The target is a DUF2891 family protein from Pseudomonadota.

Target sequence: MADDAAIARLARAVLDCSLPKAQWTHEAHFALALWLARERPDCLEPDAIRAVITRYNEATLTPNSDSAGYHHTITLASLRGARACLAQAAPDAPLGAVLAGLMASPLGRSDWLLDYWSRPVLMSVEARRDWVEPDLAPLPF

Starting minibinder sequence: MKLSKKEKKKLRKILEDNGRDLEKFHRKVLKSKGIPSSEESLFDDVIENMTEEEFEDTKMLSQLIW

The two are predicted to dock like this:
């Protein structure tokens, strides 16, 4: 994901459910979060982002169940990380630069959440449905 | 232990759905086994060389999605 135009196209493709699932990567999730923070912050409210991601999953035949699909704790934790990165950047910093910095940080690892939650807690039905506090270490954001 | 045919099929699906996100993990695993890989051969090398334990790790990582 190279520039702000590409980020905007990706985010709009998620919102209209046209993004191919193979392109819905870890980086793409953060690209959406950063774009929404600047362009549609109403969509970052917890119920709103649940609806966005749940709808996208349904459109791409990804079940939303107690064991698959939308994960509320992961979503809210990731949004806190994305907001923290954006807050540390200049107000007019290109989103491409913010995203590059985010992906170079610990958040860029696919498994970063496991620094803060144990596997049983993070993979529980409770954590998937609602916010559950980290059990290994507090989030630094 | 080598994966069954069913497990290899499932692993290929996971790689196709999550491939770039898991690439760093899988390249590390292959490197630890002394297996060089290219971008073109990565999925095949992963499918042919992972143990059951590594497959379980792959499944877990693929579930860390929003």
């Amino acid at each position: 994901m190279a520039d702000d135009a590409a980020i905007a196209r990706l985010a709009r493709a998620v919102l209209d459910c046209s993004l191919p699932k193979a392109q819905w990567t870890h980086e793409a999730h953060f690209a959406l979060a950063l774009w929404l923070a600047r362009e549609r912050p109403d969509c970052l409210e917890p119920d709103a982002i649940r609806a966005v991601i749940t709808r996208y999953n349904e459109a791409t035949l990804t079940p939303n169940s107690d064991s698959a699909g939308y994960h509320h704790t992961i979503t809210l934790a990731s949004l806190r990380g994305a907001r923290a990165c954006l807050a540390q950047a200049a107000p007019d910093a290109p989103l491409g630069a913010v995203l590059a910095g985010l992906m170079a940080s610990p958040l860029g690892r696919s498994d970063w959440l496991l620094d803060y939650w144990s596997r049983p807690v993070l993979m529980s039905v409770e954590a998937r449905r609602d916010w559950v506090e980290p059990d290994l270490a507090p989030l630094p954001f | 232990m080598k994966l069954s045919k069913k497990e290899k099929k499932k692993l290929r699906k996971i790689l196709e759905d999550n491939g770039r996100d898991l690439e760093k993990f899988h390249r590390k695993v292959l490197k630890s086994k002394g297996i060089p890989s290219s971008e073109e051969s990565l999925f095949d090398d992963v499918i042919e060389n992972m143990t059951e334990e590594e497959f379980e790790d792959t499944k877990m990582l693929s579930q860390l999605i929003w």

All structures and binding outcomes described here are computed predictions, and none comes from an experiment.

## Candidate 1: position 65

Leucine in place of Ile65, in the binder's C-terminal loop, ranks about the same as the starting design, which remains the reference. Isoleucine only grazes the target's His71 and Ile74, whereas leucine rests against His26 and His29. This shift in hydrophobic contact brings no evident benefit.

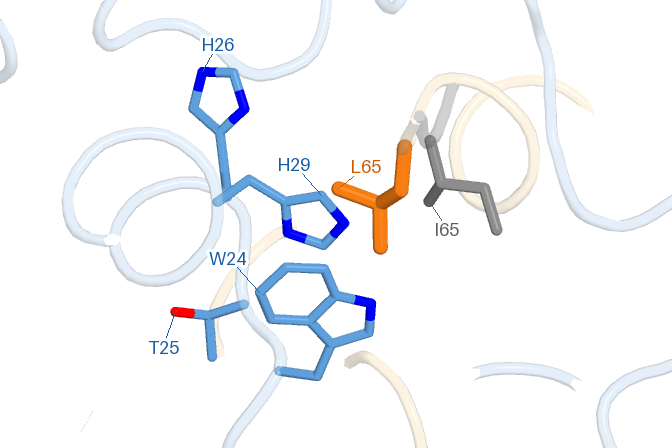
Leucine (orange) in place of Ile65 (gray), with target residues Trp24, Thr25, His26 and His29 in blue. These views use one predicted model apiece and draw its polar contacts as dashes; a bond that most other predictions lack is treated as absent in the text.

## Candidate 2: position 57

Glutamate in place of Asp57, in the binder's third helix, ranks better and joins the reference. Both acids form a salt bridge with the target's Arg119, so the longer side chain may simply reach it more comfortably. Elsewhere, binder Gln63 gains a hydrogen bond to target Arg128, and binder Ile65 meets target His26. Binder Leu61 leaves target Asp111, and binder Trp66 loses backbone hydrogen bonds to target His71 and Thr75.

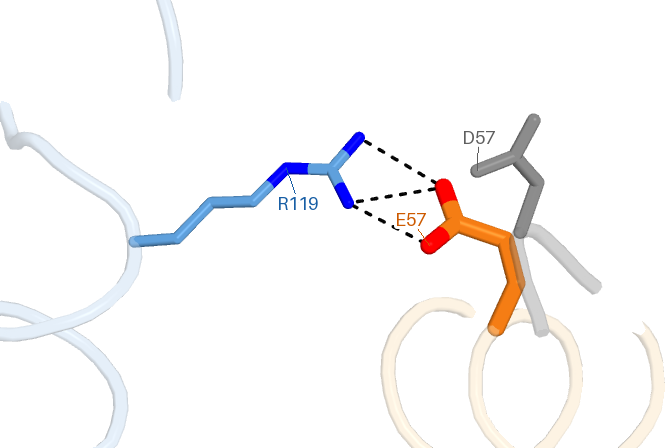
Glutamate in place of Asp57, with the target's Arg119.

## Candidate 3: position 64

With tyrosine in place of Leu64, in the binder's terminal loop, the design ranks far worse. Leucine lies against the target's Asp111 and Leu114, while the variant has no reliably predicted binding arrangement. A bulky, rigid ring may not fit the available space.

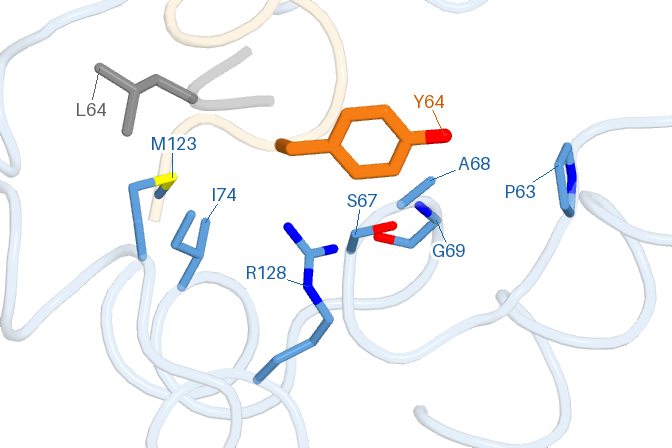
Tyrosine in place of Leu64, overlaid on the reference pose, with target residues including Ser67, Ile74, Met123 and Arg128.

## Candidate 4: positions 17 and 65

Glutamate in place of Asp17, in the binder's first helix, together with phenylalanine in place of Ile65, is inferior by the score. Each keeps its target partner, Lys21 and His26 respectively, but binder Gln63 loses its contact with target Met123 and its hydrogen bond to Arg128. That loss may matter, though neither substitution can be blamed alone.

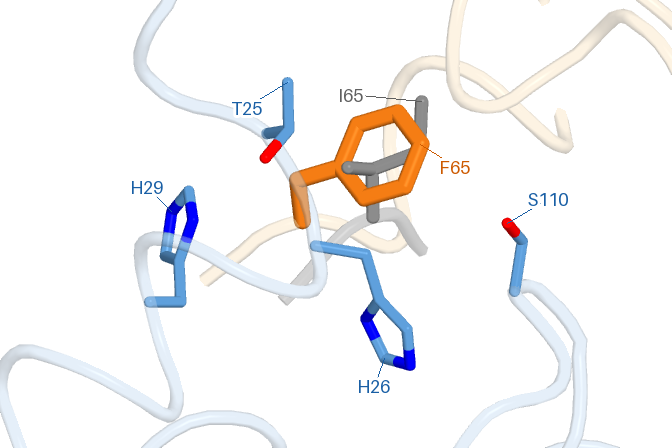
Phenylalanine in place of Ile65, with the target's Thr25, His26, His29 and Ser110.

## Candidate 5: positions 57 and 66

Tryptophan in place of Glu57 and valine in place of Trp66 are together expected to hurt greatly. In the reference, binder Glu57 pairs with target Arg119, and binder Trp66 occupies a pocket lined by the target's His29, Phe30, Ala33, Ile74, Thr75, Ser78 and Leu79. The variant cannot be placed with confidence. Removing the charge, underfilling the pocket, or both could be responsible.

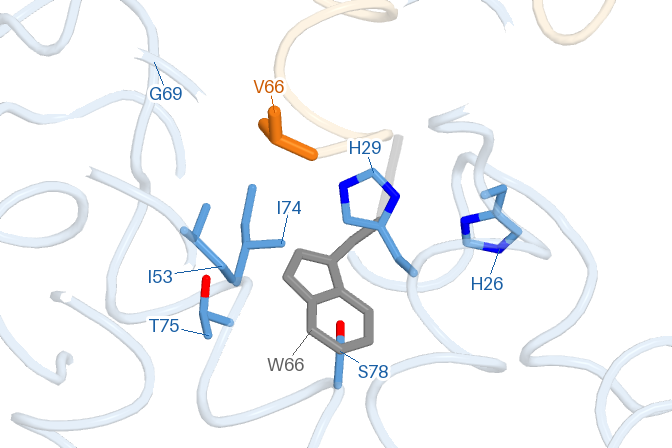
Valine in place of Trp66, overlaid on the reference pose, with target residues including His29, Ile74, Thr75 and Ser78.

## Candidate 6: position 65

Lysine in place of Ile65 is superior by the score and is carried forward. Where isoleucine leaned on target His26, lysine lies along His29 and donates a hydrogen bond to the backbone of Trp24. Its flexible chain and amino tip plausibly suit this polar spot better than a purely hydrophobic group.

Binder Trp66 also recovers its backbone bond with target His71. The target's Lys21 gains a salt bridge with binder Asp17, although it now sits near the like charge of binder Lys13.

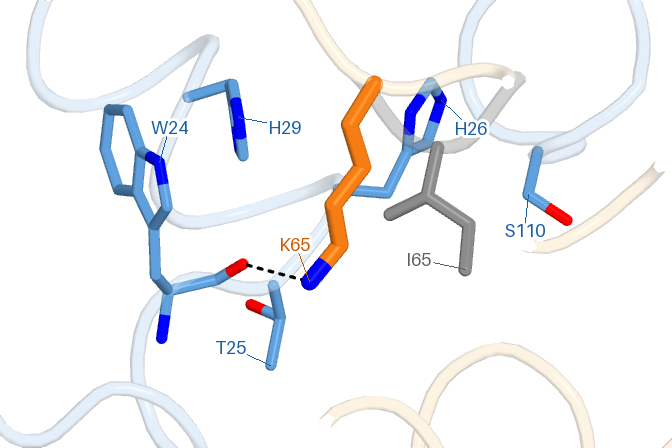
Lysine in place of Ile65, with the target's Trp24, Thr25, His26, His29 and Ser110.

## Candidate 7: position 64

Histidine in place of Leu64 ranks far worse. No dependable pose emerges to show what replaces leucine's packing against target Asp111 and Leu114. Taken with the tyrosine result, this suggests that the site accommodates polar rings poorly.

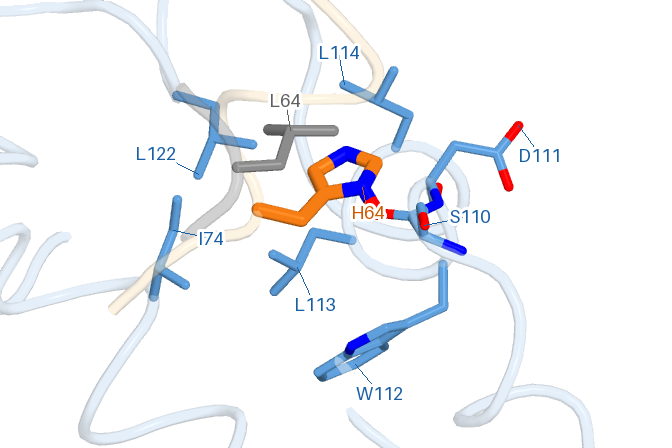
Histidine in place of Leu64, with target residues including Ile74, Asp111, Leu114 and Leu122.

## Candidate 8: positions 36 and 60

Combining glutamate in place of Pro36 with phenylalanine in place of Met60 is expected to help, and both enter the reference. Position 36, in a binder loop, makes no lasting target contact with either side chain. In the third helix, phenylalanine keeps methionine's contacts with target Leu114 and Arg119 and adds Met123, while binder Lys65 slips off target His29. Broader coverage of a largely nonpolar patch is a plausible explanation, but neither substitution is tested separately.

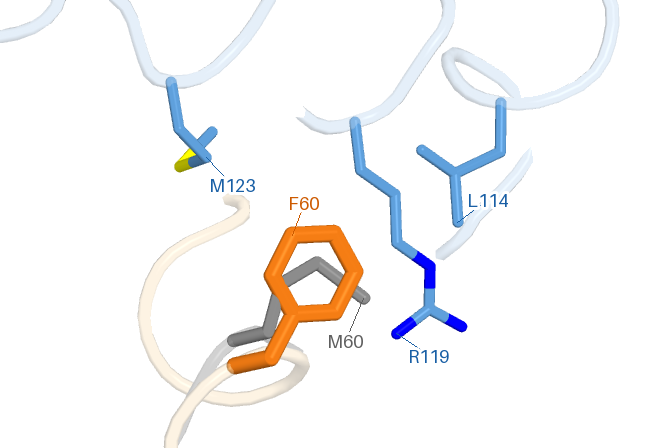
Phenylalanine in place of Met60, with the target's Leu114, Arg119 and Met123.

## Candidate 9: position 17

The design ranks worse with glutamine in place of Asp17. The neutral amide still touches target Lys21, but the salt bridge is gone. Negative charge therefore appears useful here, perhaps partly because it offsets the positive charge of binder Lys13 nearby.

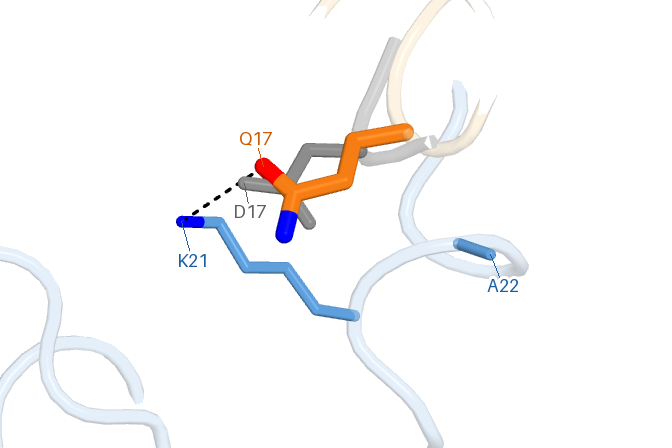
Glutamine in place of Asp17, with the target's Lys21 and Ala22.

## Candidate 10: position 58

Phenylalanine in place of Thr58, in the binder's third helix, is far inferior by the score. Neither residue consistently touches the target, so direct contacts do not explain the drop. Binder Arg20 loses its packing against target Thr25, and binder Lys65 its bond to target Trp24, which could reflect an indirect shift in how the binder sits.

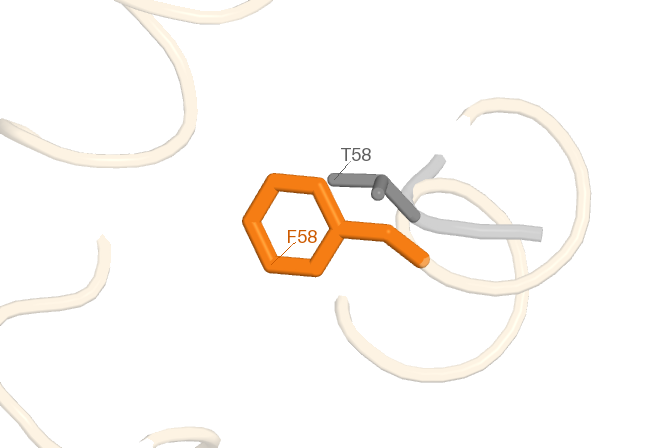
Phenylalanine in place of Thr58, with no target residue near enough to be drawn.

## Candidate 11: positions 63 and 64

This candidate puts valine in place of Gln63, at the end of the binder's third helix, and alanine in place of Leu64, and it ranks far worse. Glutamine only skims the target in the current reference, whereas valine contacts target Ala68 and makes a backbone hydrogen bond to Arg128. Alanine touches target Met123 instead of Asp111 and Leu114, and binder Lys65 loses its bond to target Trp24. The new contacts apparently fail to compensate, and the cost cannot be divided between the substitutions.

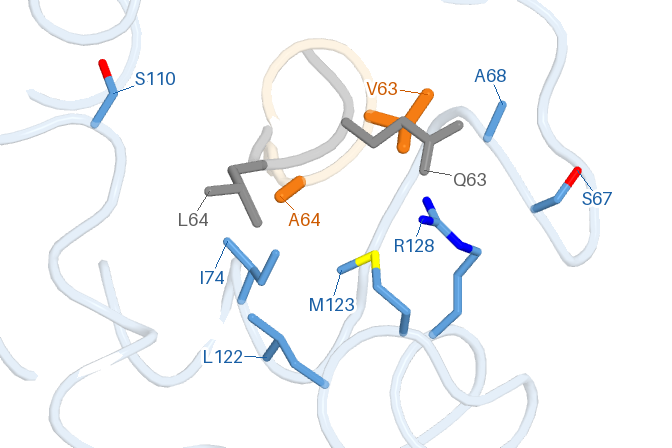
Valine in place of Gln63 and alanine in place of Leu64, with target residues including Ala68, Met123 and Arg128.

## Candidate 12: positions 64 and 66

Alanine in place of Leu64, now with phenylalanine in place of Trp66, ranks about level with the reference, which stays unchanged. Alanine makes only glancing contact. Phenylalanine retains the target's His29, Phe30, Ile74, Thr75 and Ser78, but lacks tryptophan's hydrogen bonds and its reach to Ala33, Ile53 and Leu79. Binder Lys65 trades its bond to target Trp24 for contact with Ser110, and binder Arg20 leaves target Thr25.

The contacts do not explain why these losses cost so little. The result does show that alanine at 64 can be tolerated, which casts some suspicion on the valine in candidate 11.

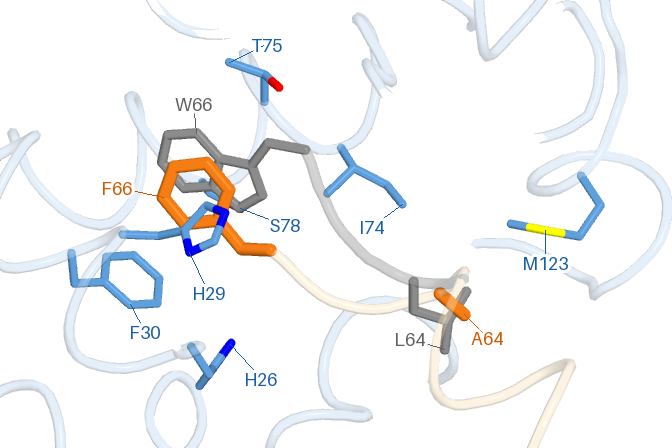
Alanine in place of Leu64 and phenylalanine in place of Trp66, with the old binder overlaid on the new pose and target residues including His29, Phe30, Ile74 and Met123.

## Candidate 13: positions 58 and 66

Pairing valine in place of Thr58 with phenylalanine in place of Trp66 is expected to hurt greatly. Position 58 still has no stable target contact. The smaller ring at 66 reaches only target His29, Ile74, Thr75 and Ser78, without tryptophan's hydrogen bonds, and binder Arg20 again leaves target Thr25. Since candidate 12 tolerates this ring, losing Thr58 may be the larger problem, although the two also differ at position 64.

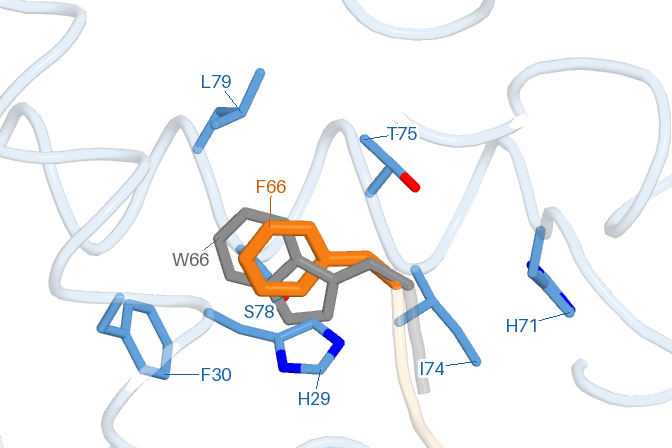
Phenylalanine in place of Trp66, with target residues including His29, Phe30, Ile74, Thr75 and Ser78.

## Candidate 14: position 66

Glutamine in place of Trp66 ranks worse. It keeps the backbone hydrogen bond to target Thr75 and touches Gln66's new neighbor on the target, Gly69, but gives up the pocket packing. Binder Arg20 also loses target Thr25. New hydrogen bonds from binder Gln63 to target Arg128 and from the backbone of binder Lys65 to target His29 seem insufficient to replace a large aromatic surface.

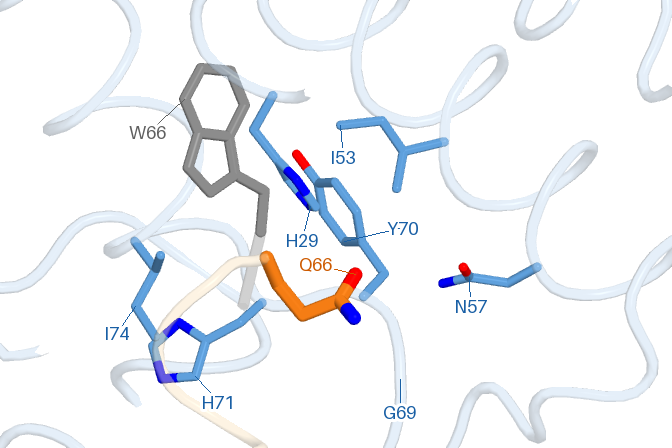
Glutamine in place of Trp66, with target residues including His29, Ile53, Gly69 and His71.

## Candidate 15: position 63

By the score, tyrosine in place of Gln63 is inferior. Glutamine brushes the target's Ser67, Ile74 and Met123, while tyrosine finds no consistent partner. Such faint contacts offer little explanation for the decline.

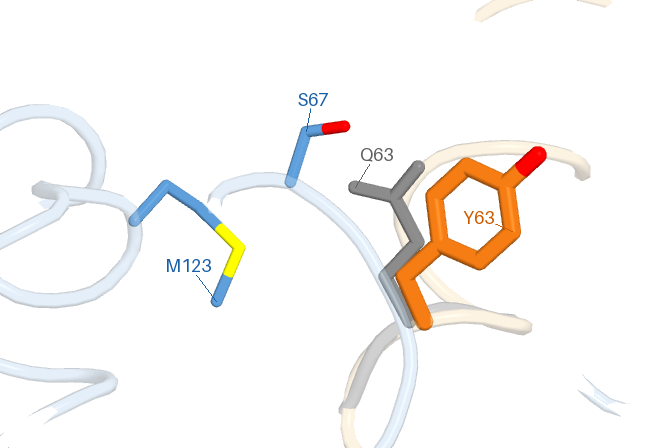
Tyrosine in place of Gln63, with the target's Ser67 and Met123.

## Candidate 16: positions 16 and 60

With proline in place of Glu16 and aspartate in place of Phe60, the design ranks far worse. In the reference, Glu16 hardly reaches target Ala22, while Phe60 covers target Leu114, Arg119 and Met123. The variant yields no trustworthy pose. Proline could disrupt the binder's first helix, and a small acid is a poor match for leucine and methionine, so either may contribute.

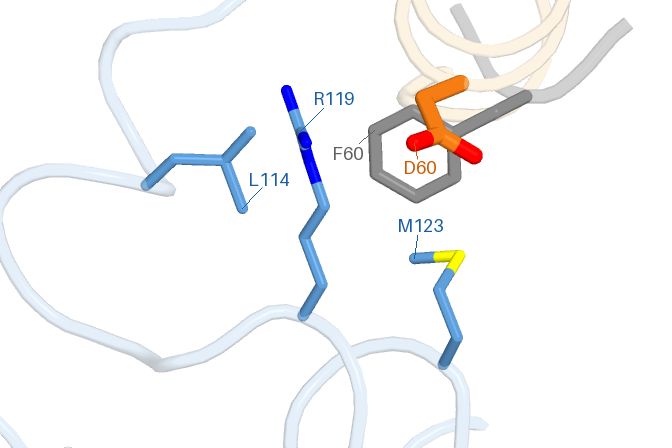
Aspartate in place of Phe60, with the target's Leu114, Arg119 and Met123.

## What the predictions favor

Candidate 8 is the best design overall, ranking far better than the start, with a confidently predicted interface. It carries glutamate in place of both Pro36 and Asp57, phenylalanine in place of Met60, and lysine in place of Ile65.

Final sequence: MKLSKKEKKKLRKILEDNGRDLEKFHRKVLKSKGIESSEESLFDDVIENMTEEEFEETKFLSQLKW

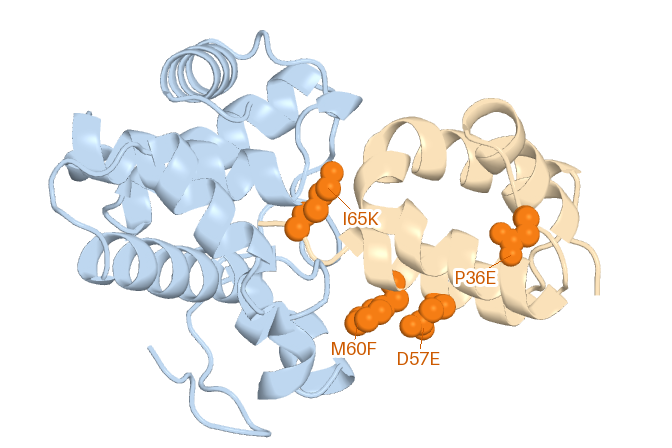
The final complex, with the target pale blue, the binder pale orange and the side chains that differ from the start as orange spheres.

The predictions favor a large aromatic residue at binder position 66. Tryptophan fills the target pocket around Phe30, Ile74 and Leu79 most fully and hydrogen-bonds to His71, Thr75 and Ser78, while phenylalanine holds level only alongside alanine at 64. Nonpolar side chains are also favored at binder positions 60 and 64, where phenylalanine and leucine share the surface around target Leu114.

Around this core, the preferred contacts are polar: glutamate at 57 for target Arg119, aspartate at 17 for target Lys21, and lysine at 65 for the backbone of target Trp24. Binder Arg20 and Asp21 rest against target Thr25, with Asp21 also bonding to the backbone of target His26, but neither is varied.

The predictions argue against polar rings at 64, tyrosine at 63, and glutamine at 17 or 66. Valine at 63 or 66, tryptophan at 57, aspartate at 60 and proline at 16 are suspect, though each appears only in a pair. Binder Thr58 is best retained despite having no steady target partner, since both candidates that replace it rank far worse.